Student: A tyrosine juts from a helix of our target, the Bacillota flagellar secretion chaperone FliS, into the first VL loop of an antibody Fv.

The target is: MKRGDSMDRYSNGYEVYQENQISTSSRSGLLLMLYDGALKFLRFALTAMEEKKVEEAHGNLVKVQDILNELMATLNFDAGEIAGKLYSLYEYMNQELIDANIQKDSEKVEKVYGMLEELRNAWAKAMDPA

The starting Fv is: VH: EVQLQESGPSLVKPSQTLSLTCSVTGDSVTSGPWSWIRKFPGNKLEYMGYIFILGSTYYHPSLKSRISITRDTSKNQYYLQLNSVTTEDTATYYCARKPFDYWGQGTSVTVSS VL: DIVLTQSPATLSVTPGDSVSLSCRASQSIKFDFHWYQQKSHESPRLLIKYIFLQVSGIPSRFSGSGSGTDFTLSINSVETEDFGMYFCQQSYNSLYTFGGGTKLEIK

Predicted complex (target, then binder):
Amino acid sequence: MKRGDSMDRYSNGYEVYQENQISTSSRSGLLLMLYDGALKFLRFALTAMEEKKVEEAHGNLVKVQDILNELMATLNFDAGEIAGKLYSLYEYMNQELIDANIQKDSEKVEKVYGMLEELRNAWAKAMDPA
Amino acid sequence: EVQLQESGPSLVKPSQTLSLTCSVTGDSVTSGPWSWIRKFPGNKLEYMGYIFILGSTYYHPSLKSRISITRDTSKNQYYLQLNSVTTEDTATYYCARKPFDYWGQGTSVTVSS
Amino acid sequence: DIVLTQSPATLSVTPGDSVSLSCRASQSIKFDFHWYQQKSHESPRLLIKYIFLQVSGIPSRFSGSGSGTDFTLSINSVETEDFGMYFCQQSYNSLYTFGGGTKLEIK
């Protein structure tokens, strides 16, 4: 029986999207490296912001934005509506980091850190053979 | 697996300081934001504040004059201190990891003479 | 303060029914919106984060939707273990707030 046909029956497309990408993509390991890189640069940005090193904070935030752009570019829009929602979520994170840099608002950076950490952990769990 | 456990007194007299401990296992108290939430009689939830990776804190503005959240990295614990309590502070207190995907079991605190 | 208003306060259903729980914010918020379940004598359990991201291990019958000020938790074919309290929560600004809750109970 065809399990692929049930993807649209439930509004929760995220877990199904993850399973599809893992089973059909040779690049799934790269995804965790992108998240880990973004989390690293966010920590560097937070430290720089606390120390009031404006140029260092800016540089690290731009590196995170480059990673978010890469994450958006690798979305599979043929795998259902969830890809469009994930694109919008990444776009929101990008904008929060832009605003955080302009406003010197470390709370926005902390929020994006938490969001990316949660996405990273969800992907890591989905990739772990159970 | 991340686990959190609250501990502290179940009864506190008005005007005293409420002190609670959250013990964290499976993760470092320095690696993620750690928060305190309370649930009042009548099922109202209130977010109290958090301590973040670098030790900075945010507190609910209504509590800011009375609250302190600190941590001890050697014990992997973080703490709530709420000064000058009244009967209106009677609640179940939870520690939780922001964005609240891991919660302790909760500890019931009654403020009464 | 961003006030979250949940409706209905109580929802009585038969197992197998599909239901929607509503949460309305007093101002527009972006993606910083979450749903929790709390059964009697248990800690809250995160179901859906950022409007639509199901937490790992949560049954697929739970889904979230909405934007702006109007958010919905949907349960497709309610099961007996689903009865309990449901809370919405926003993290749009640092003053996080919770809704008053919806009780899902057996009819």
């Amino acid at each position: 029986m065809k399990r692929g046909d049930s993807m649209d029956r439930y509004s929760n497309g995220y877990e199904v999207y993850q399973e599809n990408q893992i089973s059909t993509s040779s690049r799934s390991g790269l995804l965790l490296m992108l998240y880990d890189g973004a989390l690293k640069f966010l920590r560097f940005a937070l430290t720089a912001m606390e120390e009031k090193k404006v140029e260092e904070a800016h540089g690290n935030l731009v590196k995170v934005q480059d990673i978010l752009n890469e994450l958006m570019a690798t979305l599979n829009f043929d795998a259902g509506e969830i890809a469009g929602k994930l694109y919008s979520l990444y776009e929101y994170m990008n904008q929060e980091l832009i605003d955080a840099n302009i406003q010197k608002d470390s709370e926005k950076v902390e929020k994006v850190y938490g969001m990316l950490e949660e996405l990273r952990n969800a992907w890591a769990k989905a990739m772990d053979p159970a | 697996e991340v686990q959190l456990q609250e501990s502290g007194p179940s009864l506190v007299k008005p005007s005293q300081t409420l002190s609670l401990t959250c013990s964290v296992t499976g993760d470092s108290v320095t690696s993620g934001p750690w928060s305190w939430i309370r649930k009042f009689p009548g099922n109202k939830l209130e977010y109290m504040g958090y301590i973040f990776i670098l030790g900075s804190t945010y507190y609910h503005p209504s509590l800011k004059s009375r609250i302190s959240i600190t941590r001890d990295t050697s014990k992997n614990q973080y703490y709530l201190q709420l000064n000058s309590v009244t009967t209106e502070d009677t609640a179940t207190y939870y520690c939780a990891r922001k964005p609240f995907d891991y919660w302790g079991q909760g500890t019931s605190v009654t403020v009464s003479s | 303060d961003i006030v979250l208003t949940q409706s209905p306060a109580t929802l009585s259903v038969t197992p197998g029914d599909s239901v929607s729980l509503s949460c309305r914010a007093s101002q527009s918020i972006k993606f910083d919106f979450h749903w929790y379940q709390q059964k009697s004598h248990e800690s809250p359990r995160l179901l859906i984060k950022y409007i639509f991201l199901q937490v790992s291990g949560i049954p697929s019958r739970f889904s979230g939707s909405g934007s702006g000020t109007d958010f919905t938790l949907s349960i497709n074919s309610v099961e007996t273990e689903d009865f309990g309290m449901y809370f919405c929560q926003q993290s749009y600004n640092s003053l996080y707030t919770f809704g008053g809750g919806t009780k899902l109970e057996i009819k």

How should I read the variants?

Tutor: Every structure and effect on binding here is computed, not measured. Numbering is sequential along each chain. Antibody residues carry VH or VL, and the rest belong to FliS.

Student: VL Y92 only grazes the target's Y92 and K111. What about Y to Q at VL position 92?

Tutor: That is predicted to be strongly deleterious. Glutamine grazes the same pair, but the pose shifts and VL Q54 loses its hold on N12. The ring may help position the loops.

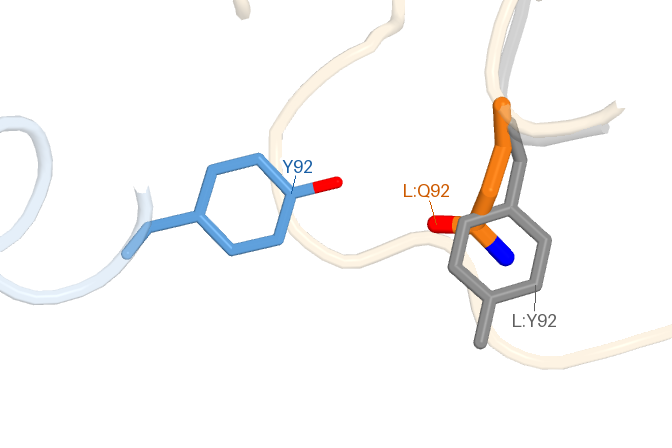
Y to Q at VL position 92 beside target Y92, with the old side chain gray, the new orange and target residues blue. These views use one predicted model apiece and draw its polar contacts as dashes; the description keeps to bonds found in a majority of the models.

Student: VL F31 rests against S88, L89 and Y92, while VL S94 hardly reaches E107. Suppose we combine F to Y at VL position 31 with S to I at VL position 94?

Tutor: The pair is computed to be highly unfavorable. No reliable pose emerges, so contacts cannot tell us which change is responsible.

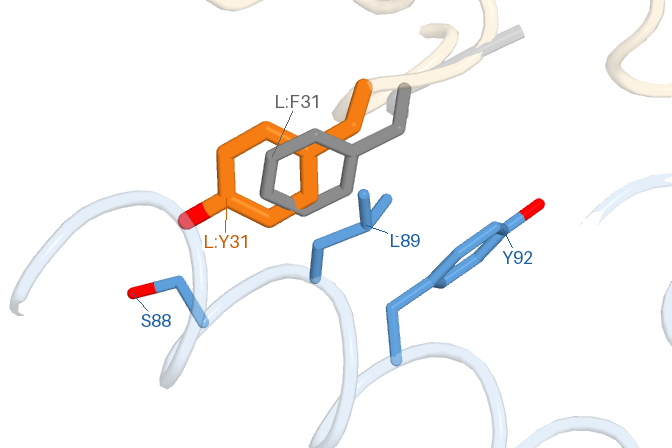
F to Y at VL position 31, overlaid on the earlier pose, with S88, L89 and Y92.

Student: VH Y58 just brushes E107. What does Y to R at VH position 58 do?

Tutor: It is predicted to be beneficial, giving the best design so far. Arginine forms salt bridges with E107 and E110 and a hydrogen bond to S106, so its positive charge probably suits this acidic patch. VL S94 also gains contact with E107, and VL L53 with L86.

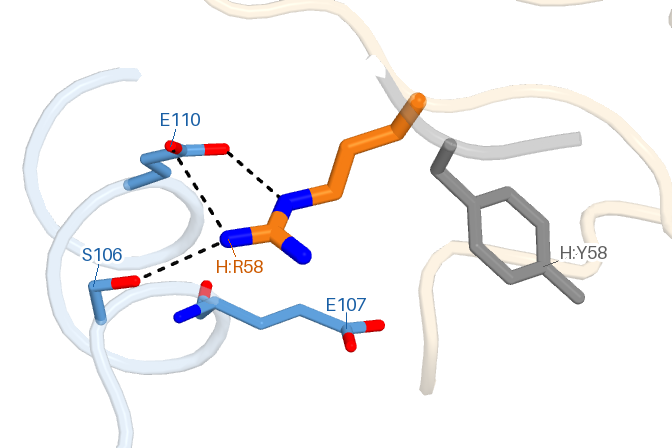
Y to R at VH position 58, with S106, E107 and E110.

Student: With that arginine engaging S106, E107 and E110, how does R to H at VH position 58 compare?

Tutor: The prediction is neutral, and arginine stays. Histidine lies against E107 and hydrogen-bonds to E110, which may make up for the lost salt bridges.

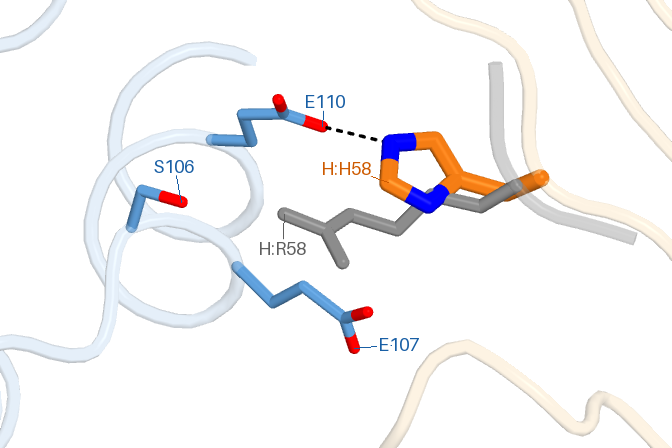
R to H at VH position 58, with S106, E107 and E110.

Student: VL D32 has a hydrogen bond to Y92 and a salt bridge to K111. What about D to T at VL position 32?

Tutor: This too is predicted to be neutral, so aspartate remains. Threonine gives up both bonds and touches M115, suggesting that a small residue can trade polar contacts for packing here.

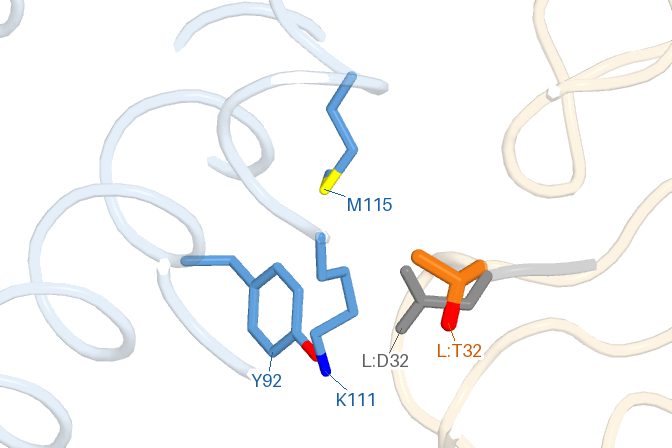
D to T at VL position 32, with Y92, K111 and M115.

Student: Take that same aspartate, and VL Q54, which leans on N12. What follows from D to Q at VL position 32 plus Q to R at VL position 54?

Tutor: The variant is computed to be unfavorable. Glutamine keeps the Y92 hydrogen bond without the salt bridge, and arginine merely skims S11 and E15. VL Y50 loses L89 and VL L53 loses L86, so poorer hydrophobic packing may contribute.

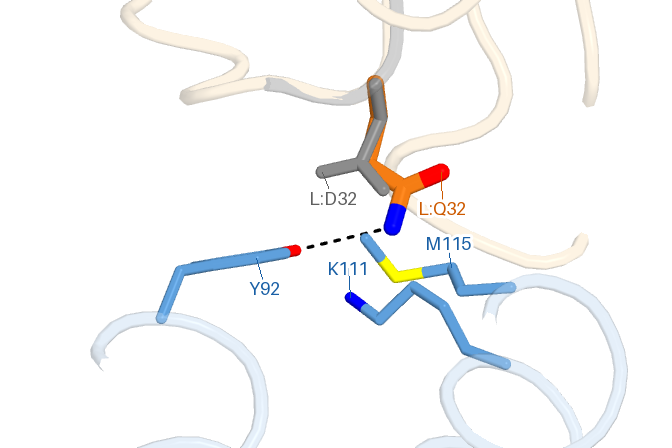
D to Q at VL position 32, with Y92, K111 and M115.

Student: VL L53 nestles against Y14 and L86. How does L to Y at VL position 53 fare?

Tutor: It is predicted to be severely deleterious. Tyrosine keeps both contacts, reaches L89 and hydrogen-bonds to the L86 backbone, while VL K49 loses its packing against E118. Those contacts hardly explain the drop, though the ring may be too bulky.

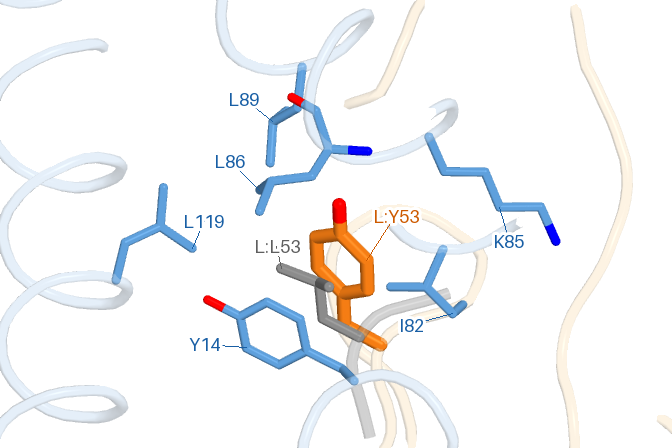
L to Y at VL position 53, with neighbors including Y14, L86 and L89.

Student: VH S56 hydrogen-bonds to E110, and VL K30 lies against Y92. What about S to K at VH position 56 with K to S at VL position 30?

Tutor: Together they are computed to be favorable, and both join VH R58 in the best design so far. The serine still touches Y92, while the lysine sits loosely near E50, S106 and E110. Moving positive charge toward the glutamates may help, but neither change can be credited alone.

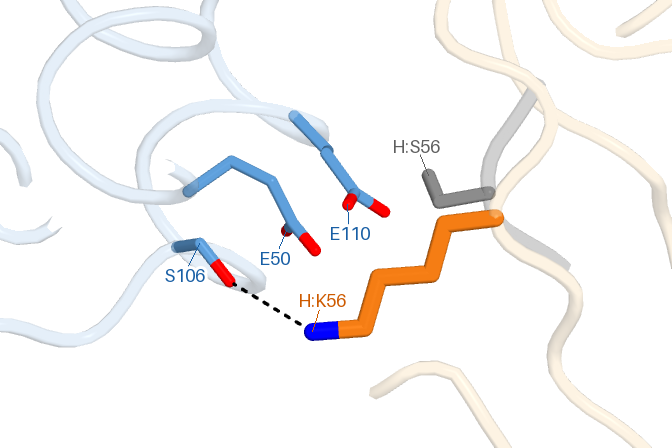
S to K at VH position 56, with E50, S106 and E110.

Student: In the third VH loop, VH P99 contacts E118. And P to I at VH position 99?

Tutor: That comes out neutral in the prediction, so proline is kept. Isoleucine finds no lasting contact, but VH K98 gains a salt bridge to E117, perhaps offsetting the loss.

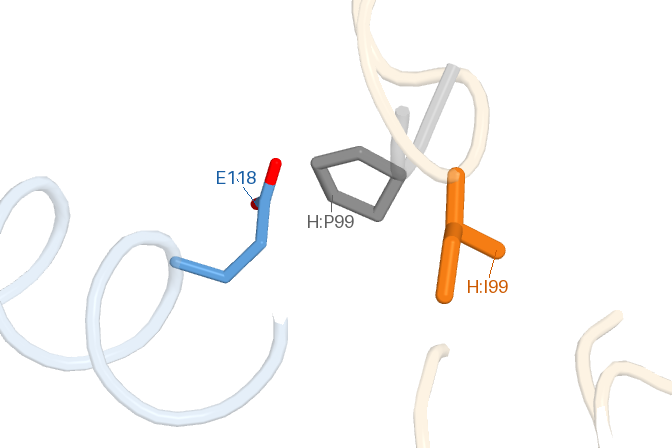
P to I at VH position 99, with E118.

Student: VL D32 still holds Y92 and K111, and VL Q54 touches N12. On this newer design, what of D to Q at VL position 32 with Q to R at VL position 54?

Tutor: Here the pair is predicted to be strongly deleterious. The K111 salt bridge goes, and arginine only brushes S11, N12, Y14 and E15. VL V55 and VL S56 lose hydrogen bonds to N12 and E15, suggesting that the second VL loop is unsettled.

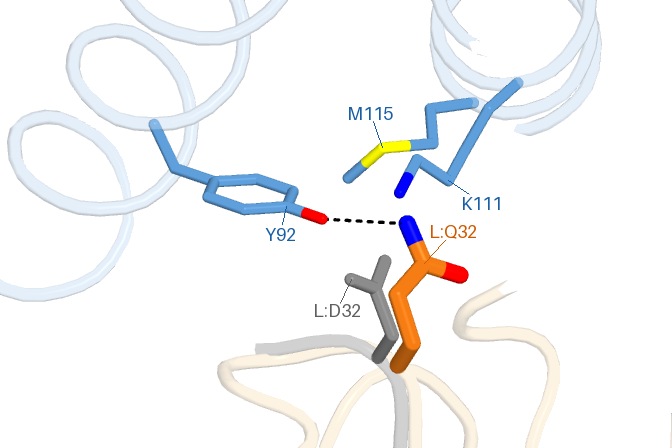
D to Q at VL position 32, with Y92, K111 and M115.

Student: VH I53 meets R43 and Y113, and VL L53 meets Y14 and L86. Suppose we take I to Q at VH position 53 and L to M at VL position 53?

Tutor: That variant is computed to be very unfavorable, and its pose is too uncertain to read. Both sites may prefer branched hydrophobic residues, but the effects cannot be separated.

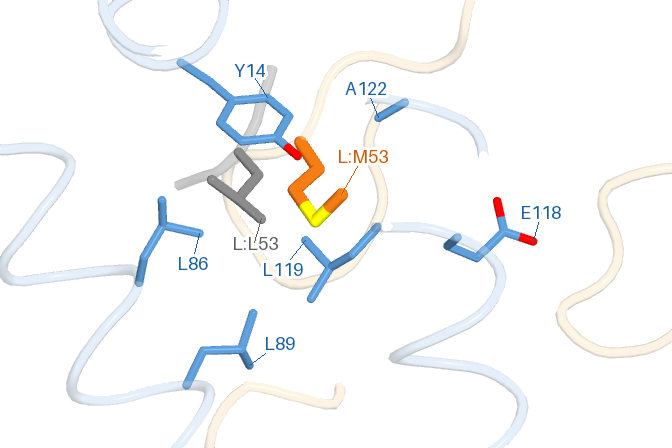
L to M at VL position 53, with neighbors including Y14, L86 and L89.

Student: What about D to Q at VL position 32 alone, replacing the partner of Y92 and K111?

Tutor: It is predicted to be deleterious, though less so than with VL R54, which implies that the arginine adds a cost. Glutamine keeps the hydrogen bond but loses packing against Y92 and the salt bridge. Since threonine is tolerated without either, glutamine's length may be the problem.

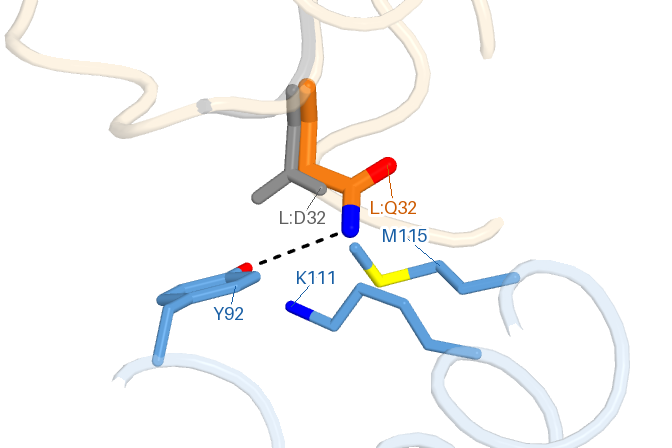
D to Q at VL position 32, with Y92, K111 and M115.

Student: VL Q54 touches N12, and the backbone of VL Y92 now hydrogen-bonds to K111. How about Q to R at VL position 54 with Y to S at VL position 92?

Tutor: The computed effect is highly unfavorable. Serine preserves that bond, but arginine scarcely reaches N12, and VL V55, G57 and I58 lose backbone bonds to N12 and E15. Either that loosening or the missing ring could be responsible.

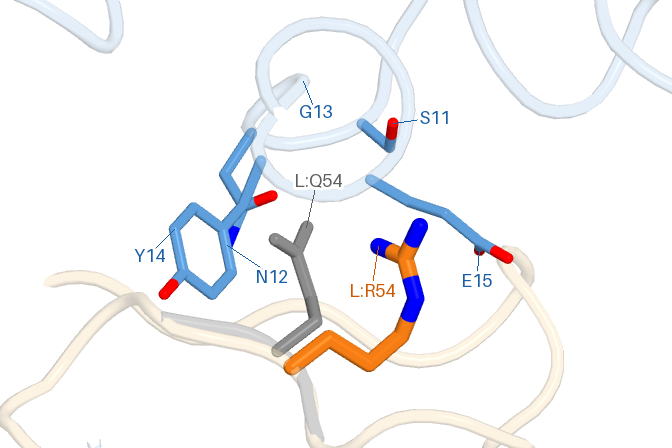
Q to R at VL position 54, with S11 through E15.

Student: VH F52 sits against L46, E110 and Y113. What if F to N at VH position 52 accompanies Q to R at VL position 54, next to N12?

Tutor: This is predicted to be deleterious. Asparagine hydrogen-bonds to E110 but leaves L46 and Y113. Arginine gains a salt bridge to E15, yet VL V55 and VL S56 lose their hydrogen bonds. The new polar contacts apparently fail to repay the losses.

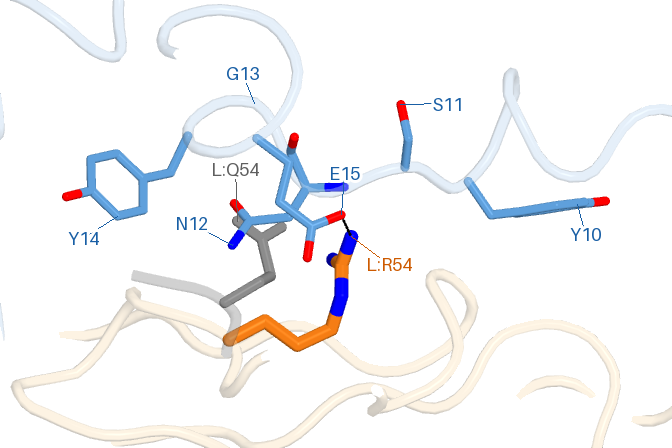
Q to R at VL position 54, with Y10 through E15.

Student: Which design is best overall?

Tutor: The one with VH R58, VH K56 and VL S30, computed to be far more favorable than the start, with a confidently modelled interface.

Its sequence is: VH: EVQLQESGPSLVKPSQTLSLTCSVTGDSVTSGPWSWIRKFPGNKLEYMGYIFILGKTRYHPSLKSRISITRDTSKNQYYLQLNSVTTEDTATYYCARKPFDYWGQGTSVTVSS VL: DIVLTQSPATLSVTPGDSVSLSCRASQSISFDFHWYQQKSHESPRLLIKYIFLQVSGIPSRFSGSGSGTDFTLSINSVETEDFGMYFCQQSYNSLYTFGGGTKLEIK

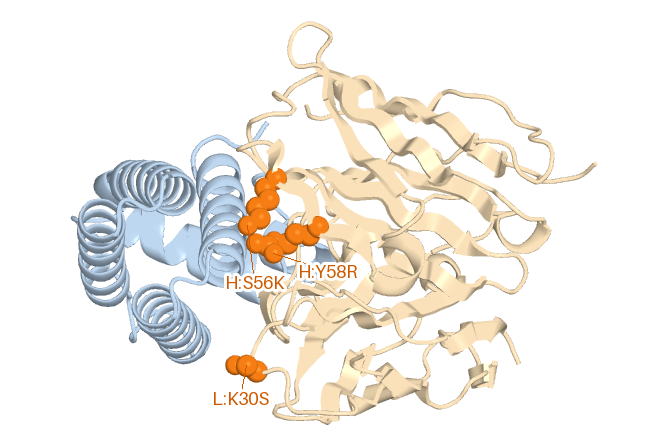
The final complex, with FliS pale blue, the Fv pale orange and the changed side chains as orange spheres.

Student: So what does FliS want from a binder?

Tutor: The predictions favor positive or hydrogen-bonding side chains facing its glutamates: arginine or histidine at VH position 58 by E107 and E110, with VH R97 at E117 and VL K49 at E118. VH K56 and VL S30 are supported only as a pair.

Modelled hydrophobic packing comes from VH F52 and VH I53 around L46 and Y113, VL F31 and VL Y50 around L89, and VL L53 against Y14 and L86. Beside the target's Y92, a short aspartate or threonine suits VL position 32, while glutamine at VL position 54 leaves the neighboring bonds to N12 and E15 intact.

The predictions argue against glutamine at VL positions 32 and 92, tyrosine at VL position 53 and arginine at VL position 54, even where the replacement adds contacts.